User: The target is IP18436p, from the melanogaster subgroup.

Target sequence: MTFYLEHVLTGDRINLNEGIQILGRHSSCTWVLKYDYMSRYHALIHVNQGDIFIKEMETNNGIFLNYWPTRIGSSWCEVNVGDVLYFGVQLGIEHDGEIPNTFGIFTVKSSG

Starting antibody Fv, numbered sequentially along each chain: VH: QVQLVQSGAEVKKPGASVKVSCKASGYNILKYAIHWVRQAPGQGLEWMGRIKFLDAYTKYAPRLQDRVTMTRDTSTSTVYMELSSLRSEDTAVYYCARLGNGKFIPKDYWGQGTTVTVSS VL: DVVMTQSPLSLPVTLGQPASISCKSSQSVDDPYIPSDLNWFQQRPGQSPRRLIYEISNRISGVPDRFSGSGSGTDFTLKISRVEAEDVGVYYCMQRVLYLVTFGQGTRLEIK

Predicted complex (target, then binder):
Amino acid sequence: MTFYLEHVLTGDRINLNEGIQILGRHSSCTWVLKYDYMSRYHALIHVNQGDIFIKEMETNNGIFLNYWPTRIGSSWCEVNVGDVLYFGVQLGIEHDGEIPNTFGIFTVKSSG
Amino acid sequence: QVQLVQSGAEVKKPGASVKVSCKASGYNILKYAIHWVRQAPGQGLEWMGRIKFLDAYTKYAPRLQDRVTMTRDTSTSTVYMELSSLRSEDTAVYYCARLGNGKFIPKDYWGQGTTVTVSS
Amino acid sequence: DVVMTQSPLSLPVTLGQPASISCKSSQSVDDPYIPSDLNWFQQRPGQSPRRLIYEISNRISGVPDRFSGSGSGTDFTLKISRVEAEDVGVYYCMQRVLYLVTFGQGTRLEIK
């Protein structure tokens, strides 16, 4: 079974390989992502034998899970297939208009 | 409303096997694992393992891995825990549970428990 | 294998007095590469276990203020500032390390 993040508007995919991966704007990240409000070193992801864990790294804008009002933070959080991750952005009533495709918003998916 | 409904009590002899079922409803079952936890009379909680509906992927407690098998049937939303080579110390209440994390998945849901008695 | 050791195993307390339960783990929560969390559960007589504390010190909604968790590394404490009759039961620390869940032996709290 292979896990990936799929962008909610563009369909772009980021494979989540076994082990630890860094997501961010910096060229040294495992995945170099240039979405609006993403930090240089934004997220740390650990995939371990069918389980996915995520935490914030060096980010002022945070990571949000589904429609929870509170950012994930620097503690490890397990995520599941079907969850939606918002990198550096949070949607709510103030964001009821069109969602830009430059926002880092991804669904956790699997293929096998 | 999330519900986990388990099969009824079992009385078994040493050396036999037992298979306990747990039917899940009220949520997207592909999203969360089902854990099995047992508790012998007067004793503490012992985690036995977990299974995911999505891919049937299992992880077992090392102490039990040689005797426990977990399976699932997505079409009936049911998981099964089978424990073989039963001994008297396997007498316990067996729970299935959907365990949260307190933070984003704050609620734990426990089945009602299944008493398994192993006696000569 | 993760080993969780609680003390005391039996805790008689006078109503209105404080109670303190210790938990030691063989696996630090501070490891930057190993996702884990530390929790406290209460099991009242005849009931299923109930989570009280997550991430060492955060109370679950609806848990009274008299319950507090603290600790770091491998050493953790659950405190009850003033024990009430409904606090009778068994208390477990629990650590999830990646997929693996480990409970402590339990501490039986009784009113003396």
């Amino acid at each position: 079974m292979t896990f990936y993040l799929e962008h909610v508007l563009t369909g772009d995919r980021i494979n989540l390989n076994e082990g630890i991966q860094i997501l961010g704007r910096h060229s040294s990240c495992t995945w170099v992502l240039k979405y609006d409000y993403m930090s240089r070193y934004h997220a740390l992801i650990h995939v371990n034998q069918g389980d996915i864990f995520i935490k914030e790294m060096e980010t002022n804008n945070g990571i949000f899970l589904n429609y929870w009002p509170t950012r994930i933070g620097s503690s490890w959080c397990e995520v599941n297939v079907g969850d939606v991750l918002y990198f550096g952005v949070q949607l709510g009533i103030e964001h009821d208009g069109e969602i830009p495709n430059t926002f880092g918003i991804f669904t956790v998916k699997s293929s096998g | 409303q999330v519900q986990l409904v388990q099969s009824g009590a079992e009385v078994k002899k040493p050396g036999a096997s037992v298979k306990v079922s747990c039917k899940a409803s009220g949520y997207n079952i592909l999203k969360y694992a089902i854990h099995w936890v047992r508790q012998a009379p007067g004793q503490g909680l012992e985690w036995m393992g977990r299974i995911k509906f999505l891919d049937a992927y299992t992880k077992y407690a090392p102490r039990l891995q040689d005797r426990v098998t977990m399976t699932r049937d997505t079409s009936t939303s049911t998981v099964y825990m089978e424990l073989s080579s039963l001994r008297s110390e396997d007498t316990a209440v067996y729970y299935c549970a959907r365990l949260g994390n307190g933070k984003f998945i704050p609620k734990d849901y426990w089945g009602q428990g299944t008493t398994v008695t192993v006696s000569s | 294998d993760v080993v969780m050791t609680q003390s005391p195993l039996s805790l008689p307390v006078t109503l209105g007095q404080p109670a303190s339960i210790s938990c030691k783990s063989s696996q630090s929560v501070d490891d930057p590469y190993i996702p884990s969390d530390l929790n406290w559960f209460q099991q009242r007589p005849g009931q299923s276990p109930r989570r009280l504390i997550y991430e060492i010190s955060n109370r679950i909604s609806g848990v009274p203020d008299r319950f507090s968790g603290s600790g770091s590394g491998t050493d953790f404490t659950l405190k009850i500032s003033r024990v009430e009759a409904e606090d009778v039961g068994v208390y477990y620390c629990m650590q999830r390390v990646l997929y693996l869940v480990t409970f402590g032996q339990g501490t039986r709290l009784e009113i003396k």

All structures and outcomes here are computed, not measured in experiments. What does heavy R50L do?

Reply: It is predicted to weaken binding, so the starting design remains the incumbent. Heavy Arg50, in CDR-H2, forms a salt bridge with target Asp51. With leucine, the antibody cannot be placed reliably on the target, probably because a shorter, uncharged side chain cannot pair with that carboxylate.

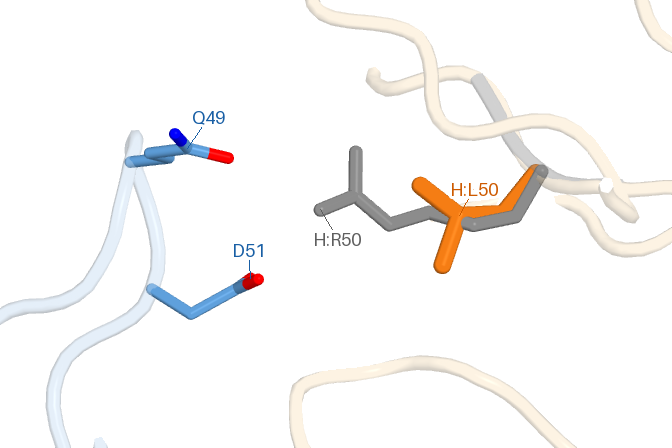
Heavy R50L laid onto the earlier pose, with the old side chain gray, the new one orange, and target Gln49 and Asp51 blue. Here and below, any dashes link polar atoms that lie close in one sampled model; only those that persist from model to model count as bonds in the text.

User: What about heavy K31V?

Reply: The modelled interface deteriorates, and the mutation is dropped. Heavy Lys31, in CDR-H1, makes a salt bridge with target Asp83. Valine has neither the charge nor the reach for this, a plausible cause, though the variant's binding position is uncertain.

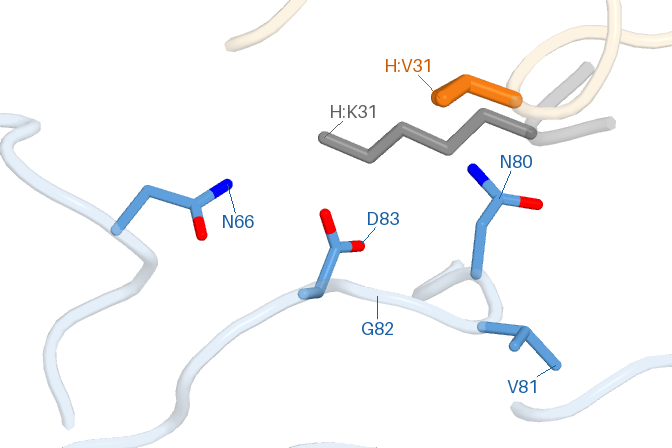
Heavy K31V with target Asn66, Asn80, Val81, Gly82 and Asp83.

User: How does light L100R fare?

Reply: It is predicted to bind better and becomes the incumbent. Light Leu100, in CDR-L3, has no consistent target contact, and arginine only grazes target Gln49. Elsewhere, heavy Lys59 gains a hydrogen bond to target Asn48, light Glu55 gains one to target Ser75, and light Leu98 settles against target His46. Heavy Phe104 loses contact with target Leu65, and light Arg96 loses its salt bridge to target Glu78. The benefit may come from this wider adjustment.

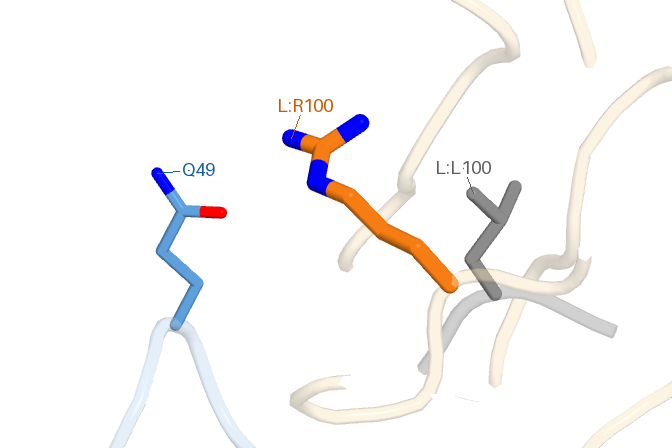
Light L100R beside target Gln49.

User: With that carried forward, what does heavy K52Q do?

Reply: This variant is predicted to bind far worse, so lysine stays. Heavy Lys52, in CDR-H2, hydrogen-bonds to the backbone of target Gly50 and forms a salt bridge with target Asp51. Glutamine can donate hydrogen bonds, yet yields no dependable model of the complex, suggesting that lysine's charge or length matters.

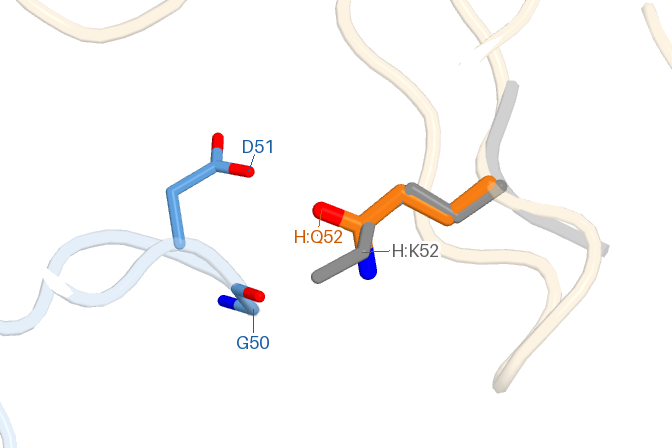
Heavy K52Q laid onto the earlier pose, with target Gly50 and Asp51.

User: And light I34M?

Reply: It is predicted to be strongly deleterious and is not kept. Light Ile34, in CDR-L1, only brushes target His46 and Trp76, but methionine leaves the binding position unresolved. Such faint contacts do not explain so large an effect.

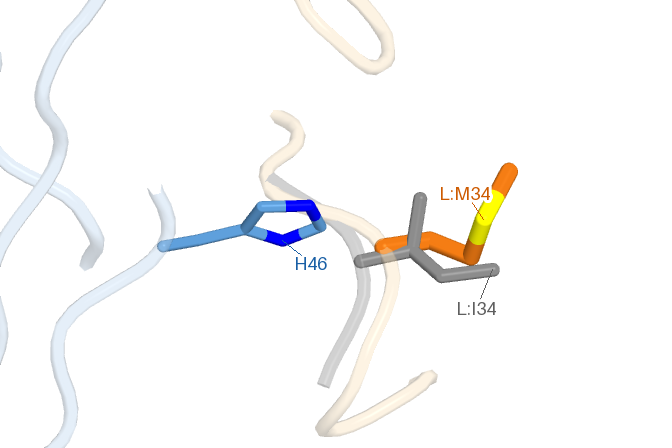
Light I34M near target His46.

User: What about light I34W at the same position?

Reply: The modelled interface deteriorates sharply here too, and the incumbent stands. Tryptophan gives no reliable placement either. Since a flexible chain and a large ring both fare badly, isoleucine's compact, branched shape may support the loop, whose neighbouring Tyr33 and Pro35 lie against the target.

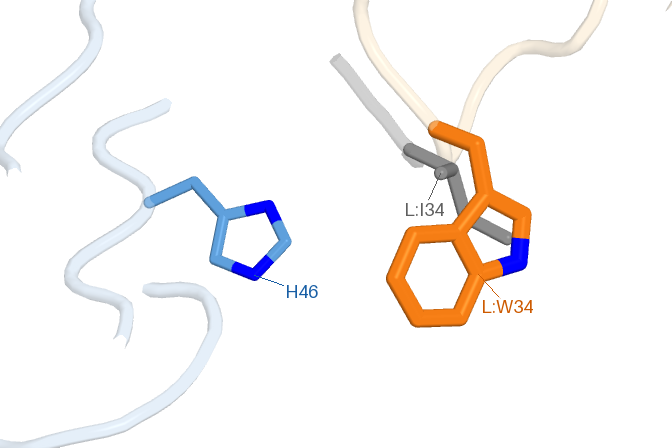
Light I34W near target His46.

User: What happens with light Y33D?

Reply: It is predicted to be harmful, so tyrosine is retained. In CDR-L1, light Tyr33 rests against target Ile20 and Leu44, while its backbone hydrogen-bonds to target His46. Aspartate preserves that bond and the Ile20 contact but loses Leu44. Light Glu55 also loses its bond to target Ser75, and light Leu98 its contact with target His46. A small, charged group probably suits this hydrophobic patch poorly.

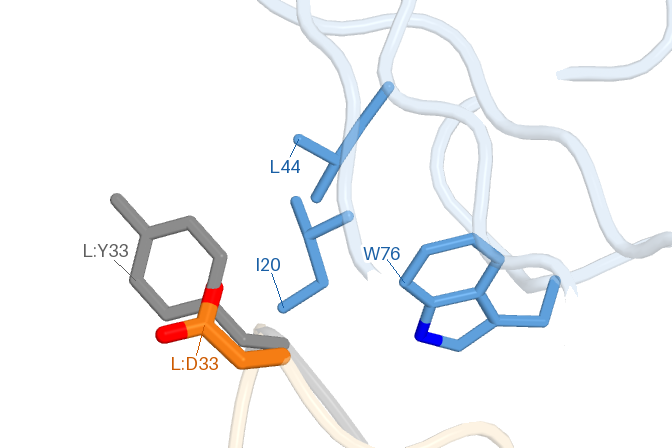
Light Y33D with target Ile20, Leu44 and Trp76.

User: How does light Y99P compare with the incumbent?

Reply: It is predicted to bind worse and is set aside. Light Tyr99, in CDR-L3, lies against target Asp51, Phe53 and Glu78, whereas the proline variant has no trustworthy bound structure. Proline both removes the aromatic ring and restricts the backbone, and this variant alone cannot separate those effects.

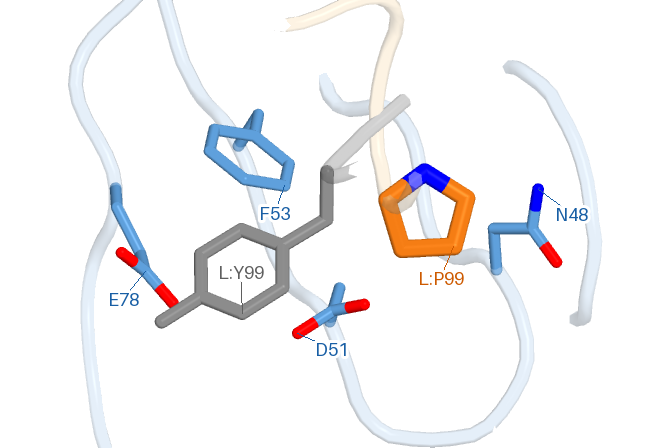
Light Y99P with target Asn48, Asp51, Phe53 and Glu78.

User: What does heavy G102N do?

Reply: The modelled interface improves, and this mutation joins light L100R in the incumbent. Heavy Gly102, in CDR-H3, makes no lasting target contact, while asparagine sits against target Cys77 and hydrogen-bonds to the backbone of target Glu78. Heavy Asn101 now also meets Glu78, and heavy Lys103 gains packing against target Ile72 and a hydrogen bond to the backbone of target Arg71. Light Glu55 loses its bond to target Ser75. The new amide seems to anchor the loop along exposed target backbone.

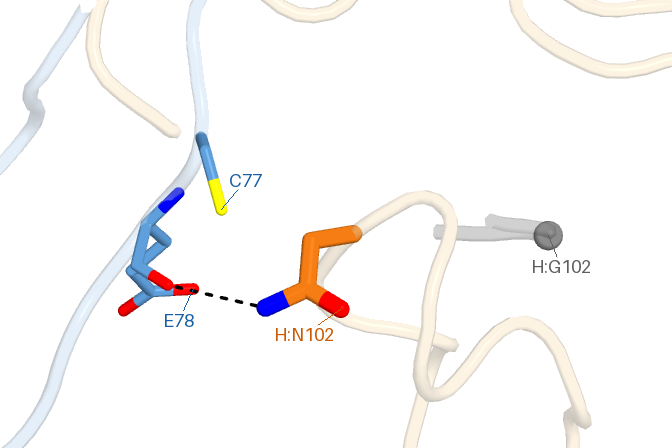
Heavy G102N with target Cys77 and Glu78, the old binder laid onto the new pose.

User: And heavy K59R?

Reply: It is predicted to be neutral, leaving the incumbent unchanged. Heavy Lys59, in CDR-H2, hydrogen-bonds to the side chain and backbone of target Asn48, lies along that residue and Gln49, and forms a salt bridge with target Asp51. Arginine only skims these residues, and light Tyr99 loses contact with target Phe53. The contacts do not explain the tolerance, though keeping a positive charge may help.

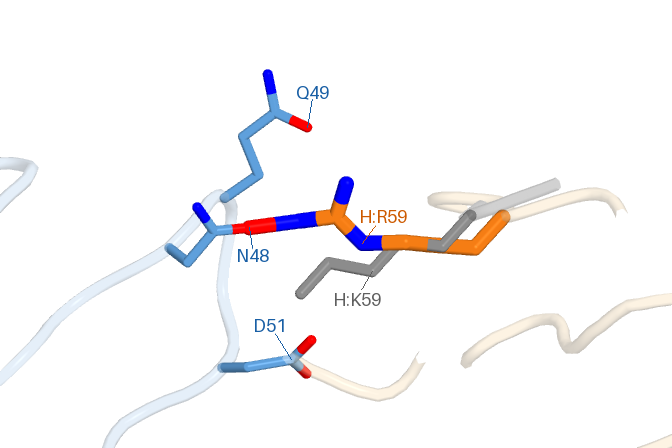
Heavy K59R with target Asn48, Gln49 and Asp51.

User: What is the effect of light P35M?

Reply: It is predicted to weaken binding greatly, so proline stays. Light Pro35, in CDR-L1, nestles against target His46, Phe53 and Trp76. Methionine keeps the latter two but loses His46. That loss seems modest for the outcome, so proline may also hold the loop in a shape that fits these aromatic rings.

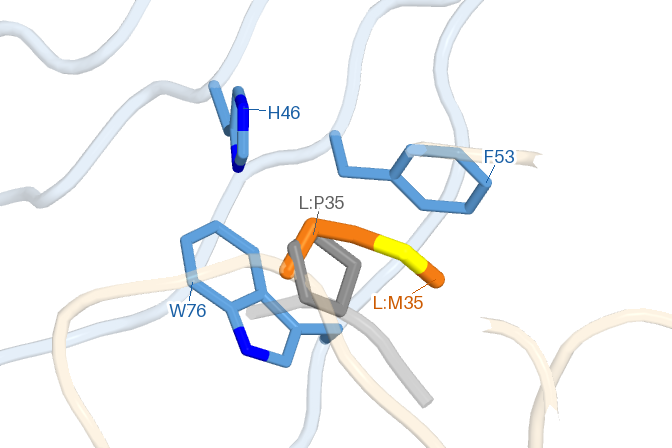
Light P35M with target His46, Phe53 and Trp76.

User: How about light Y99G?

Reply: This variant is predicted to bind far better and takes over as the incumbent. By now light Tyr99 hydrogen-bonds to target Glu78, besides lying against it, Asp51 and Phe53. Glycine makes only glancing contact with target Asp51 and Phe53, and heavy Leu54 loses contact with target Met1, so the contacts do not account for the gain. Glycine may relieve crowding or permit a better CDR-L3 conformation. The second idea would also explain why rigid proline is predicted to be harmful here.

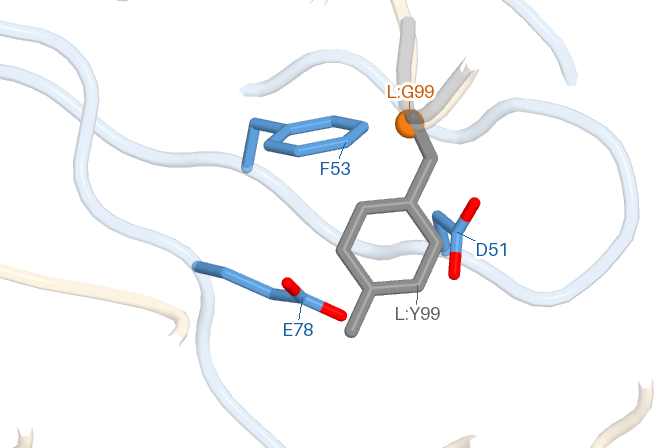
Light Y99G with target Asp51, Phe53 and Glu78.

User: What does light P32G do on that background?

Reply: It is predicted to be harmless, but brings no advantage and is not adopted. Light Pro32, in CDR-L1, hydrogen-bonds to target Lys55 through its backbone. Glycine makes the same bond, which is probably why the side chain can go.

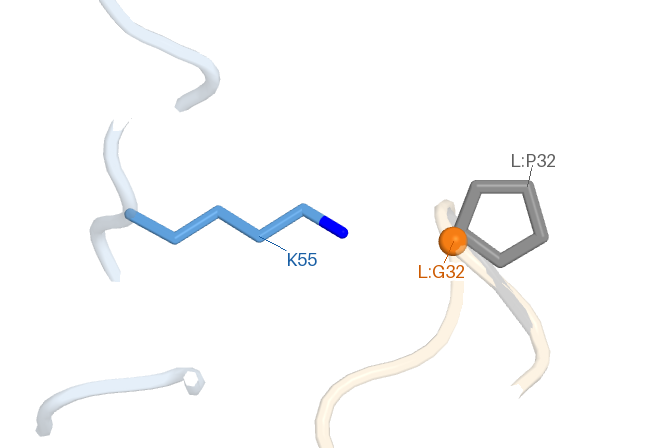
Light P32G beside target Lys55.

User: And heavy K52H?

Reply: It is predicted to be highly deleterious, and the incumbent holds. Heavy Lys52 now forms salt bridges with target Asp51 and Glu78, while touching target Gly50 and hydrogen-bonding to its backbone. Histidine leaves the complex poorly defined. It is shorter and mostly uncharged at neutral pH, so, as with glutamine, the likely problem is losing a long, positive side chain between acidic residues.

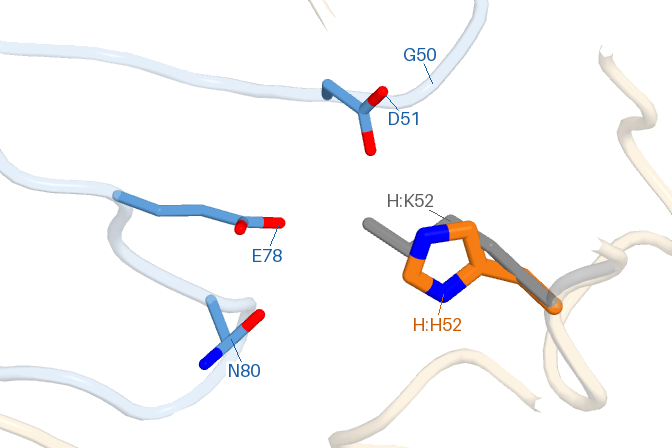
Heavy K52H laid onto the earlier pose, with target Gly50, Asp51, Glu78 and Asn80.

User: What happens with heavy F104P?

Reply: The modelled interface is about as good as before, so the incumbent stays. Heavy Phe104, in CDR-H3, covers target Leu65, Trp68, Thr70, Ile72 and Cys77, of which proline retains only Trp68. Also lost are the heavy Lys52 salt bridge to target Glu78, the heavy Asn102 contact with target Cys77, and the heavy Lys103 bond to target Arg71. New hydrogen bonds may compensate: heavy Asn101 reaches target Asn80 and the backbone of Glu78, and heavy Asn102 reaches the backbone of target Trp76.

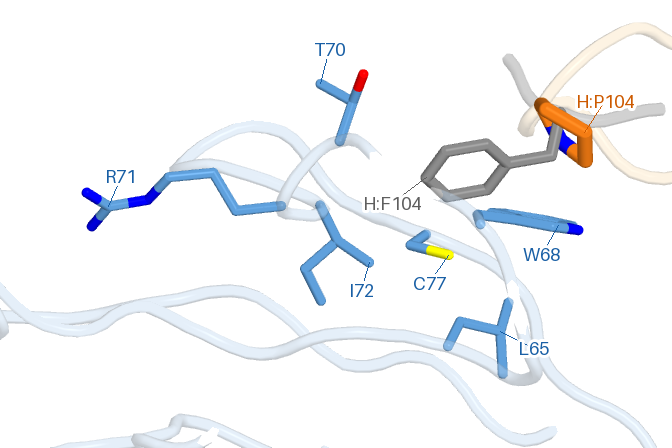
Heavy F104P with target Leu65, Trp68, Thr70, Arg71, Ile72 and Cys77.

User: What about light E55R?

Reply: It is predicted to weaken binding and is left out. Light Glu55, in CDR-L2, has only marginal contact with target Trp76, and arginine finds no stable partner. The contacts explain little, though reversing the charge may disturb local electrostatics.

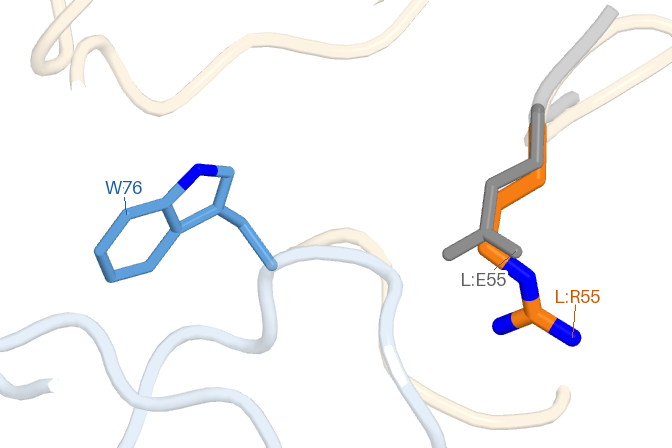
Light E55R near target Trp76.

User: Which variant comes out best overall?

Reply: The one with heavy G102N + light Y99G + light L100R. It is predicted to bind far better than the start, and its interface is modelled with confidence.

Its sequence: VH: QVQLVQSGAEVKKPGASVKVSCKASGYNILKYAIHWVRQAPGQGLEWMGRIKFLDAYTKYAPRLQDRVTMTRDTSTSTVYMELSSLRSEDTAVYYCARLGNNKFIPKDYWGQGTTVTVSS VL: DVVMTQSPLSLPVTLGQPASISCKSSQSVDDPYIPSDLNWFQQRPGQSPRRLIYEISNRISGVPDRFSGSGSGTDFTLKISRVEAEDVGVYYCMQRVLGRVTFGQGTRLEIK

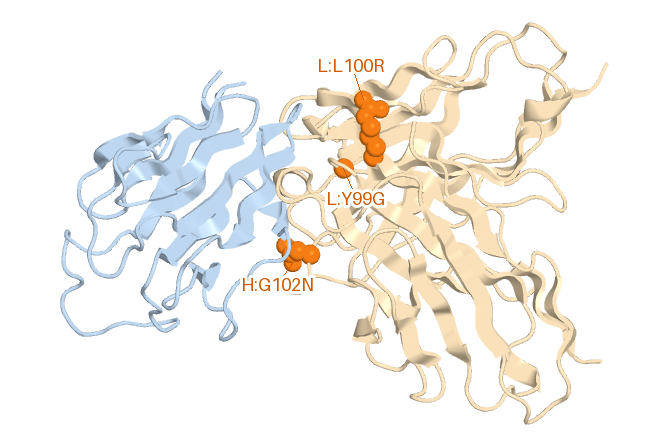
The whole final complex, with the target pale blue, the binder pale orange, and side chains that differ from the start as orange spheres.

User: So what does this target want from a binder?

Reply: The predictions favor long, positive side chains facing its acidic residues: heavy Lys31 at target Asp83, heavy Arg50 at Asp51, and especially heavy Lys52 between Asp51 and Glu78. Heavy position 59 accepts lysine or arginine. In light CDR-L1, they favor aromatic Tyr33 over target Ile20 and Leu44, branched Ile34 beside it, and compact Pro35 against target His46, Phe53 and Trp76.

They also favor an amide at heavy 102 to bond with the target backbone, glycine at light 99 and arginine at light 100, the last two probably acting indirectly. Glycine at light 32 and proline at heavy 104 are tolerated, the latter despite phenylalanine's broad contact.

The predictions argue against removing the positive charge at heavy 31, 50 or 52, and against aspartate at light 33, methionine or tryptophan at light 34, methionine at light 35, arginine at light 55 and proline at light 99.